# Designing a nanobody against Ycf3

How can a nanobody cover exposed aromatic and aliphatic side chains while satisfying the polar groups between them? That is the problem posed by this largely helical site on photosystem I assembly protein Ycf3, from an unclassified Methanothrix. All structures and binding outcomes here are predictions, with no experimental measurements behind them.

Target, possibly a single domain: MKGLDLYNDDKIEESLQAYNRALELNPNDAEAWNNKGIDEGLLGRYDDALVSFSNAVAINESYAEAWYNMGVIYDYKGYYMTAVQAYKKATQLNPSYQKALVRRNADTDIVMARSLSCACSDPIILV

Starting nanobody: EVQLVESGGGVVQPGGSLRLSCVASRITYELDFMAWYRQTPGNQRDWLATIIVGDITSYADSVKGRFTVSRDNAKNTVYLQMNSLRPEDTALYYCRDILSGYWGQGTLVTVSS

The two are predicted to dock like this:
């Protein structure tokens, strides 16, 4: 499995380099930015992935999949409120986006639970 | 709705520096997705730099190493520090709140000898 994982990482690196070359030629390619972000996320480069997804939505604000992908990374990093905002945007752009809706609801529940249990240390959430 | 006001533009010689400011008001987000763009006459707005939650930043290749985006959350202000300016940097500069999609009205930067 380790040898196969390294082989798969090499293929992802080749894909990533191809997107980097495409973006040198056309930095306004939102799909290339999103796909670069997917590759970076698969390699565990989460901050780089966030940068790539943010560029995709900066170029195409209606790119629901890029918003969803940002949400997934923020969710993994424990930034649940940030993830909720990203998923909310994805579901606003595509109301039938079930993956985004499910994650949005789950993270909303986590945020509400933290709000109730951590009243003293977060003044914007204190009720 | 969010309101964005850019400032800090002006006339500068090649090699000079300018710092642009974008003051955001009516923002209720915990998430801040802000970007800078520029536009020359007859062309589309070009993306330059983005700053997101955690002060993670990214830059277009044309400005990387010369421009720096930063944020002061206490002032709801995003900055674009522009160094080593060139005549091709002459443009109208805009900030944008990516989450809402709203644009500022722009601030003019002219780089001429």
């Amino acid at each position: 499995m380790k040898g196969l994982d390294l082989y798969n990482d090499d293929k992802i690196e080749e894909s990533l380099q191809a997107y980097n070359r495409a973006l040198e030629l056309n930095p306004n390619d939102a799909e290339a930015w999103n796909n670069k972000g997917i590759d970076e996320g698969l390699l565990g480069r989460y901050d780089d992935a966030l940068v790539s997804f943010s560029n995709a939505v900066a170029i195409n604000e209606s790119y629901a999949e890029a918003w969803y992908n940002m949400g997934v990374i923020y969710d993994y990093k424990g930034y649940y409120m940030t993830a909720v905002q990203a998923y909310k945007k994805a579901t606003q752009l595509n109301p039938s986006y079930q993956k985004a809706l499910v994650r949005r609801n789950a993270d909303t529940d986590i945020v509400m639970a933290r709000s109730l249990s951590c009243a003293c240390s977060d003044p914007i959430i204190l009720v | 709705e969010v309101q964005l006001v850019e400032s800090g533009g002006g006339v500068v010689q090649p090699g000079g520096s300018l710092r642009l400011s974008c003051v955001a008001s009516r923002i209720t987000y915990e998430l801040d997705f802000m970007a800078w763009y520029r536009q020359t006459p007859g062309n589309q707005r070009d993306w330059l730099a983005t700053i997101i939650v955690g002060d993670i930043t990214s830059y277009a290749d044309s400005v990387k190493g010369r421009f720096t985006v930063s944020r002061d959350n206490a002032k709801n202000t995003v900055y674009l520090q522009m160094n080593s300016l060139r005549p091709e940097d002459t443009a109208l500069y805009y900030c944008r709140d990516i989450l809402s999609g709203y644009w500022g009205q722009g601030t003019l930067v002219t780089v001429s000898s």

Numbering is sequential along each chain and follows no antibody scheme. Substitutions are always in the binder. Each mutant is built from and compared with the reference, the best design so far, initially the starting nanobody.

## F33W, T50L, I52Q

Q: Is predicted binding worse or better with F33W, T50L and I52Q?

A: Neither, so the reference stays. In CDR1, the larger W33 keeps the phenylalanine's contacts with target W67, M70 and Y74 and adds T82, Q85 and A86. In CDR2, L50 rests on target S54, while Q52 trades packing on target L50 and S54 for hydrogen bonds to S54, Y74 and the L50 backbone. The extra contacts bring no net gain.

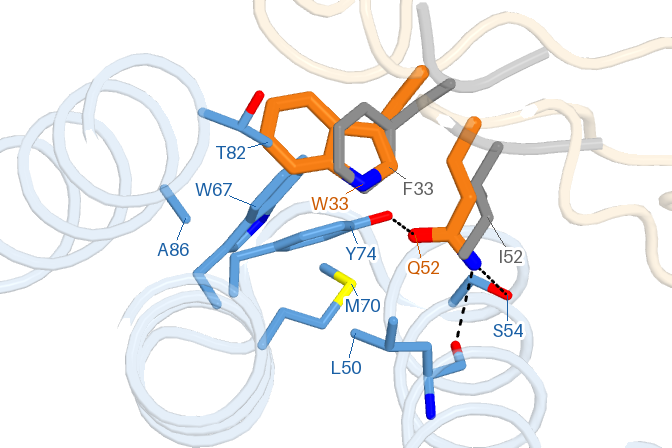
F33W and I52Q near target L50, S54, W67 and Y74, with old side chains gray, new ones orange and target residues blue. Dashes in these pictures mark polar contacts in a single prediction; the text counts only contacts that most of the models share.

## T50V, I52K, I56T, T57S

Q: Suppose we introduce T50V, I52K, I56T and T57S. What happens to modelled binding?

A: It decreases sharply, and the complex cannot be reliably placed. In the reference, binder I52 covers target L50 and S54, and binder I56 covers target D47 and V51. Making both more polar may weaken this CDR2 patch.

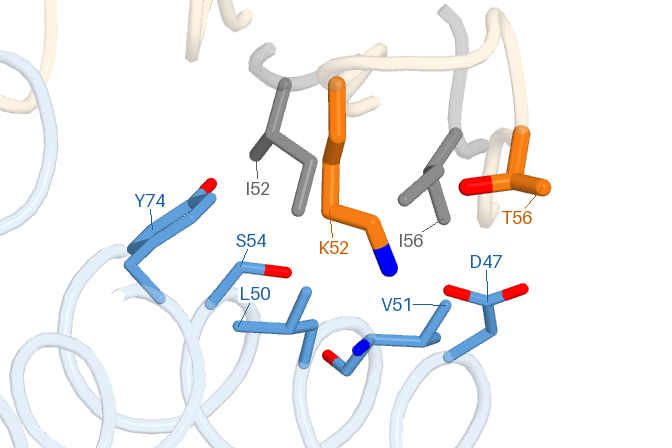
I52K and I56T near target D47, L50, V51 and S54.

## L31T, T50S, G101K

Q: Do L31T, T50S and G101K raise, lower or preserve predicted binding?

A: They lower it. Binder position 31 has no stable contact before or after. Serine 50 grazes only target A58, where threonine also brushed S54 and N55, and CDR3's K101 loses the glycine's faint touch on target E61. These small differences do not explain the decline.

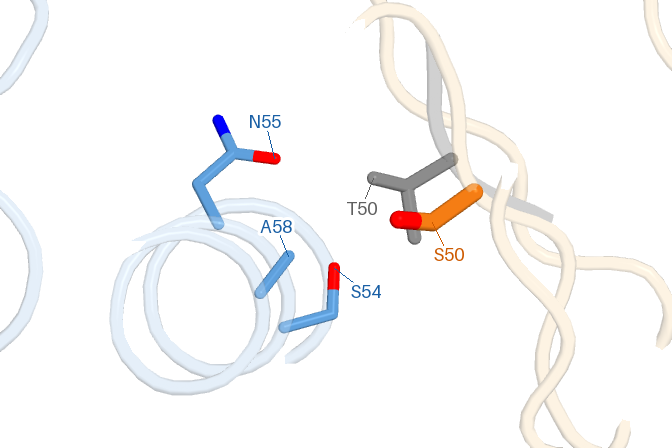
T50S near target S54, N55 and A58.

## V53E, I56G, T57Y, L99F

Q: Is computed binding worse or better with V53E, I56G, T57Y and L99F?

A: Much worse, with no dependable pose. In the reference, binder V53 lies against target Y74, Y79 and T82, and binder L99 against target W67. Both change, while glycine removes the side chain covering target D47 and V51. Lost packing is plausible, but no single cause is isolated.

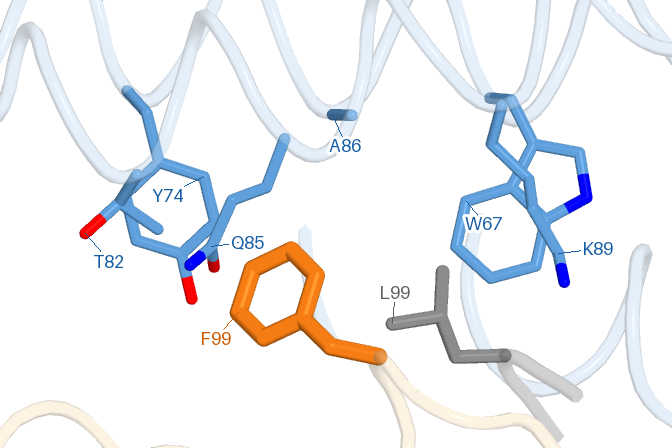
L99F near target W67, Q85 and K89.

## E30K, V53F, L99N

Q: If E30K, V53F and L99N go in, what happens to expected binding?

A: It falls steeply, and the binder's position becomes uncertain. Binder E30 has no lasting contact to lose. Phenylalanine may crowd the valine's place beside target Y74 and Y79, and asparagine offers target W67 less nonpolar surface than leucine.

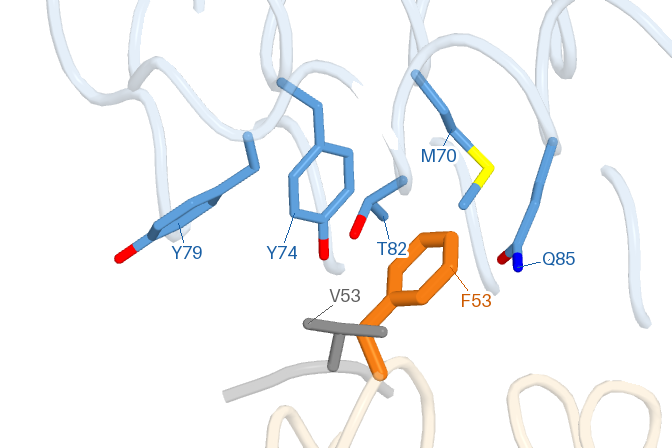
V53F near target Y74, Y79 and T82.

## I56Y, R96N, L99D, G101H

Q: Indicate whether I56Y, R96N, L99D and G101H raise, lower or preserve modelled binding.

A: They lower it greatly, leaving no trustworthy pose. In the reference, CDR3's R96 forms a salt bridge with target E61 and a hydrogen bond to the target's A58 backbone. Neutral asparagine cannot supply that charge, and D99 would put a carboxylate beside target W67. Either could contribute.

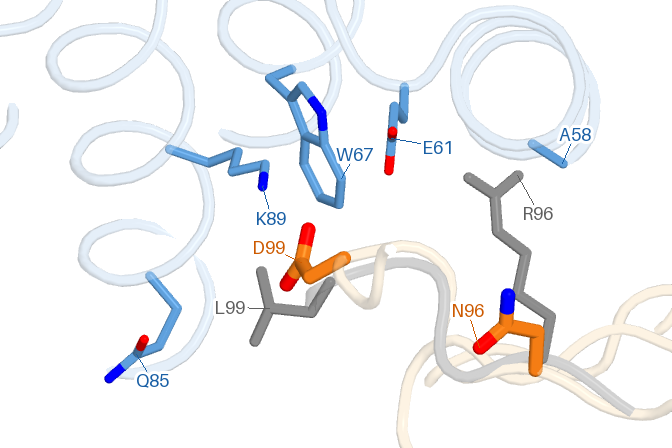
L99D and R96N laid onto the reference pose, near target A58, E61 and W67.

## I52K, V53W, L99F

Q: Is predicted binding worse or better with I52K, V53W and L99F?

A: Far worse, and the geometry is unresolved. Charge replaces the isoleucine against target L50, and large rings replace the side chains against target Y74 and W67. Both I52K and L99F have appeared in earlier setbacks, but never alone.

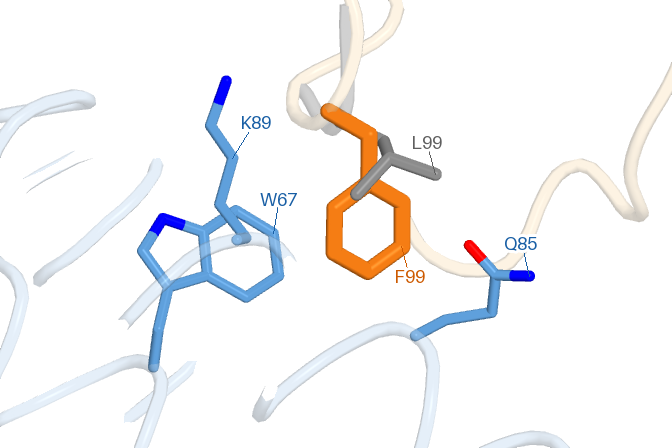
L99F laid onto the reference pose, near target W67, Q85 and K89.

## E30L, F33I, I56P, G101L

Q: Suppose we make E30L, F33I, I56P and G101L. What happens to computed binding?

A: It decreases, and no convincing pose emerges. F33I removes the ring lying against target W67, M70 and Y74. Proline may bend CDR2 where isoleucine met target D47 and V51.

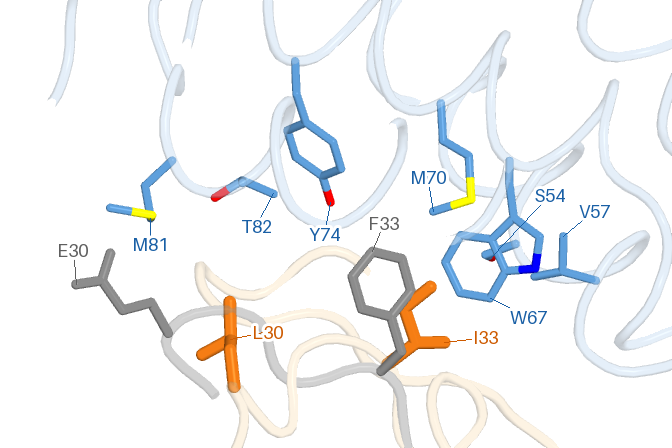
F33I and E30L laid onto the reference pose, near target W67, M70, Y74 and M81.

## F33N, V53E, I56V

Q: Do F33N, V53E and I56V raise, lower or preserve expected binding?

A: They roughly preserve it, and the reference stays. In a shifted pose, binder N33 hydrogen-bonds to target S54 and Y74, binder E53 to target Y79, and binder E30 to target T82. Binder V56 keeps only target V51, and CDR3 lets go of target W67 and K89. New polar bonds seem to offset lost packing.

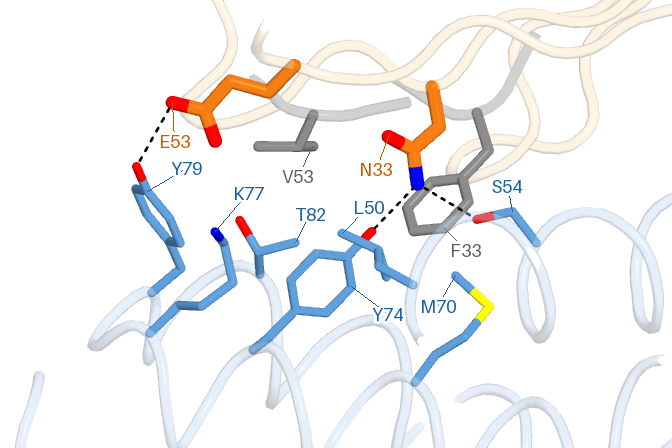
F33N and V53E near target S54, Y74 and Y79.

## L31K, D32L, L99G

Q: Is modelled binding worse or better with L31K, D32L and L99G?

A: Better, and this mutant becomes the reference. CDR1's L32 packs against target W67, Y74 and A86, where aspartate made no stable contact, while binder position 31 remains free. Glycine 99 gives up target W67 but keeps the backbone hydrogen bond to target K89.

The pose shifts, bringing binder F33 onto target S54 and V57, though framework Y37 and W47 lose their contacts with target A58 and N55. Leucine's cover of the aromatic patch may help, but the three substitutions share the credit.

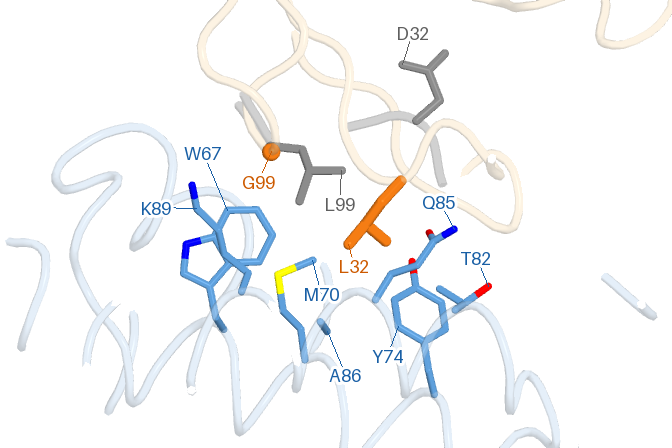
D32L and L99G near target W67, Y74, A86 and K89.

## Y29Q, V53T, I98M, G99F

Q: If we introduce Y29Q, V53T, I98M and G99F, what happens to predicted binding?

A: It increases, so all four carry forward into a new reference. Binder F99 trades the bond to target K89 for packing on target W67 and Q85. Binder T53, shaped like valine, keeps its contacts with target Y74, Y79 and T82, and binder E30 settles against target Y79, M81 and T82.

Meanwhile, binder Q29 leaves target Q85, M98 sits more loosely than isoleucine, and L32 loses its recent packing. Phenylalanine 99 also appeared in two poor mutants, so its value probably depends on its surroundings.

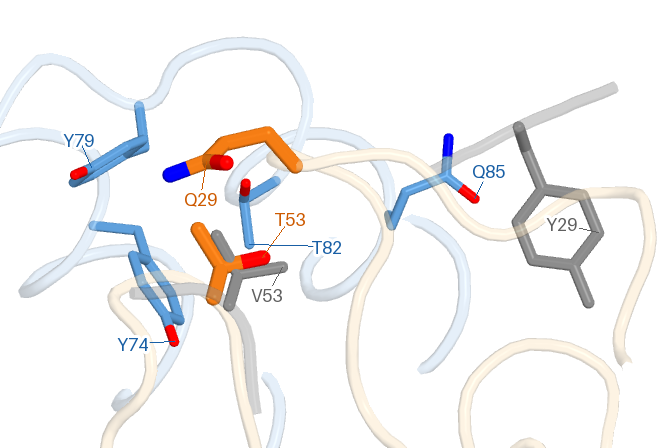
V53T and Y29Q near target Y74, Y79, T82 and Q85.

## F33Y, I52T, T53S, F99W

Q: Indicate whether F33Y, I52T, T53S and F99W raise, lower or preserve computed binding.

A: They lower it sharply, with no reliable placement. Both rings that meet target W67 grow, while two CDR2 side chains covering target L50 and Y74 shrink. Individually modest changes may together spoil the fit.

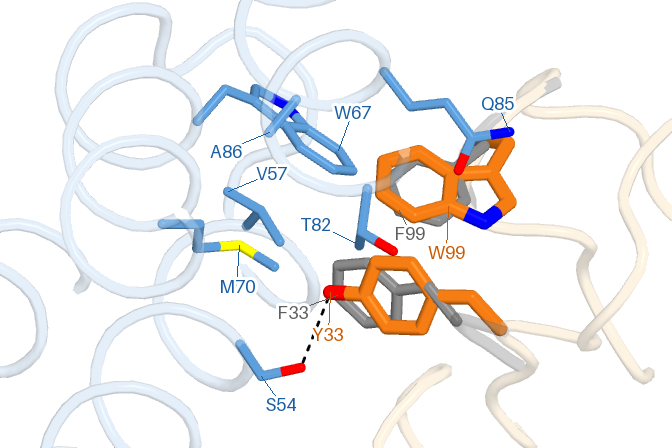
F99W and F33Y near target V57, W67, M70 and Q85.

## E30V, T53Y, F99S

Q: Is expected binding worse or better with E30V, T53Y and F99S?

A: Much worse. Binder V30 loses the glutamate's hold on target Y79, M81 and T82, and neighbouring K31 leaves target M81 and Q85. Binder S99 regains the backbone bond to target K89 but gives up the packing on W67 and Q85. Tyrosine 53 keeps the threonine's partners, which suggests the damage lies mainly elsewhere.

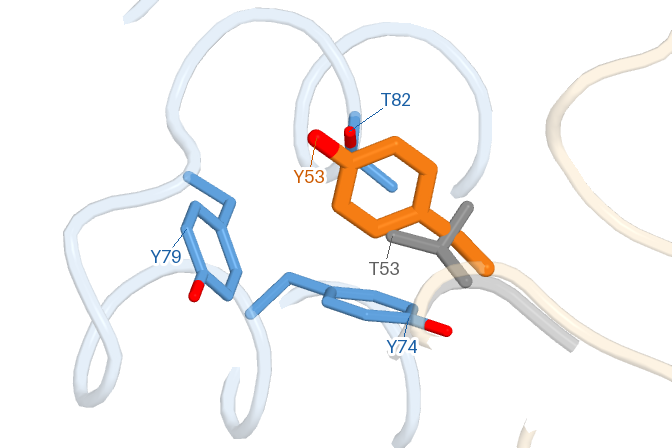
T53Y near target Y74, Y79 and T82.

## E30P, R96P, M98S

Q: Suppose E30P, R96P and M98S go in. What happens to modelled binding?

A: It drops steeply. The pose shifts, and binder P30 rests on target Q85 without the glutamate's hydrogen bonds at M81 and T82. Binder P96 loses the salt bridge to target E61. Binder S98 packs on target W67, but apparently cannot make up for two lost polar anchors.

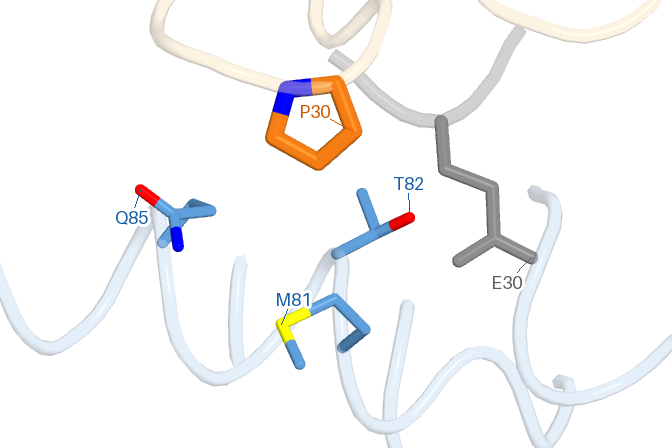
E30P near target M81, T82 and Q85, with the old binder laid onto the new pose.

## I52K, I56K, R96K

Q: Do I52K, I56K and R96K raise, lower or preserve predicted binding?

A: They lower it heavily, and the pose is uncertain. Lysine 56 could in principle pair with target D47, but both replaced isoleucines pack on target L50, where charge is probably unwelcome. Lysine 96 stays positive, yet may not match arginine's reach to target E61.

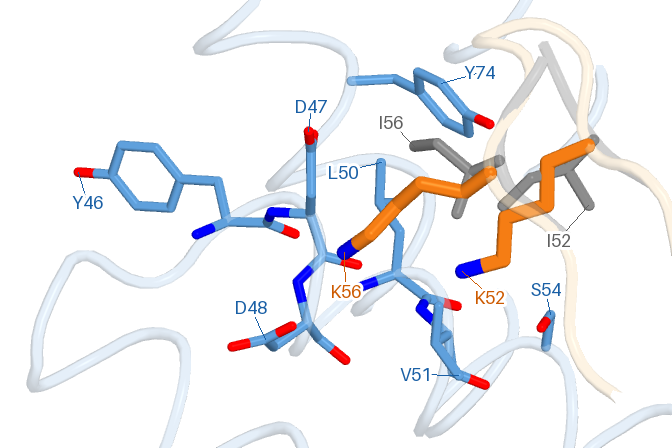
I52K and I56K laid onto the reference pose, near target D47, L50 and V51.

## I52W, T53V, G54W, M98F

Q: Is computed binding worse or better with I52W, T53V, G54W and M98F?

A: Far worse, without a credible pose. Valine 53 served in earlier references, so the three new aromatics are likelier causes. Tryptophans may crowd CDR2 against target L50 and Y79, and binder F98 may not fit where methionine only brushed target V57 and W67.

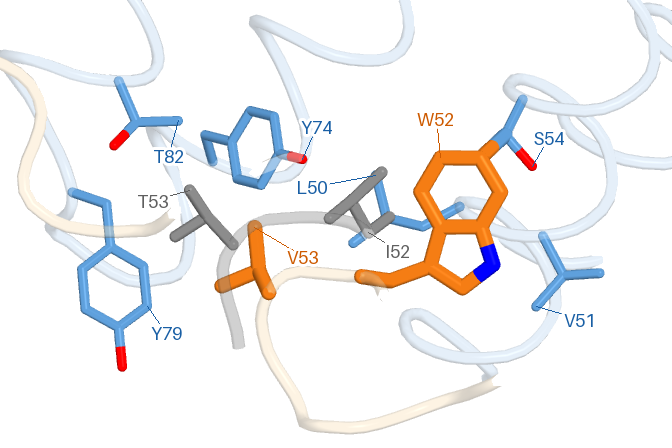
T53V and I52W near target L50, S54, Y74 and Y79.

## The best design

The best design carries Y29Q, L31K, D32L, V53T, I98M and L99F relative to the start. It is predicted to bind far better, and its interface is modelled with confidence.

Final sequence: EVQLVESGGGVVQPGGSLRLSCVASRITQEKLFMAWYRQTPGNQRDWLATIITGDITSYADSVKGRFTVSRDNAKNTVYLQMNSLRPEDTALYYCRDMFSGYWGQGTLVTVSS

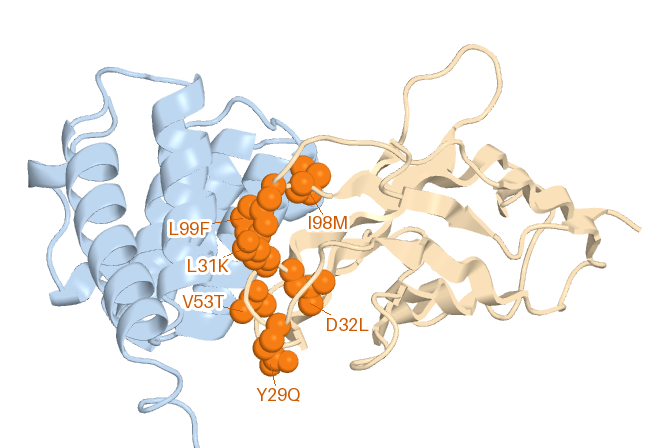
The final complex, with the target pale blue, the binder pale orange and side chains that differ from the start as orange spheres.

## What this target wants

The predictions favor nonpolar cover for target W67, supplied by binder F33, which also meets target V57 and M70, and binder F99, which also meets target Q85. In CDR2, they favor isoleucines at 52 and 56 over target L50, and a compact threonine or valine at 53 against target Y74, Y79 and T82. Polar replacements at 33, 52 and 53 break even in mutants where they form hydrogen bonds.

Polar anchors surround this packing. Binder E30 bonds to target M81 and T82, with K31 packed alongside, and binder R96 pairs with target E61. Binder Y37 and S58 hydrogen-bond to target A58 and N55, with framework W47 resting on target A58.

The predictions argue against lysine at binder position 52, several bulky additions to CDR2, and giving up E30 or R96. Because every mutant combines substitutions, these preferences remain inferences.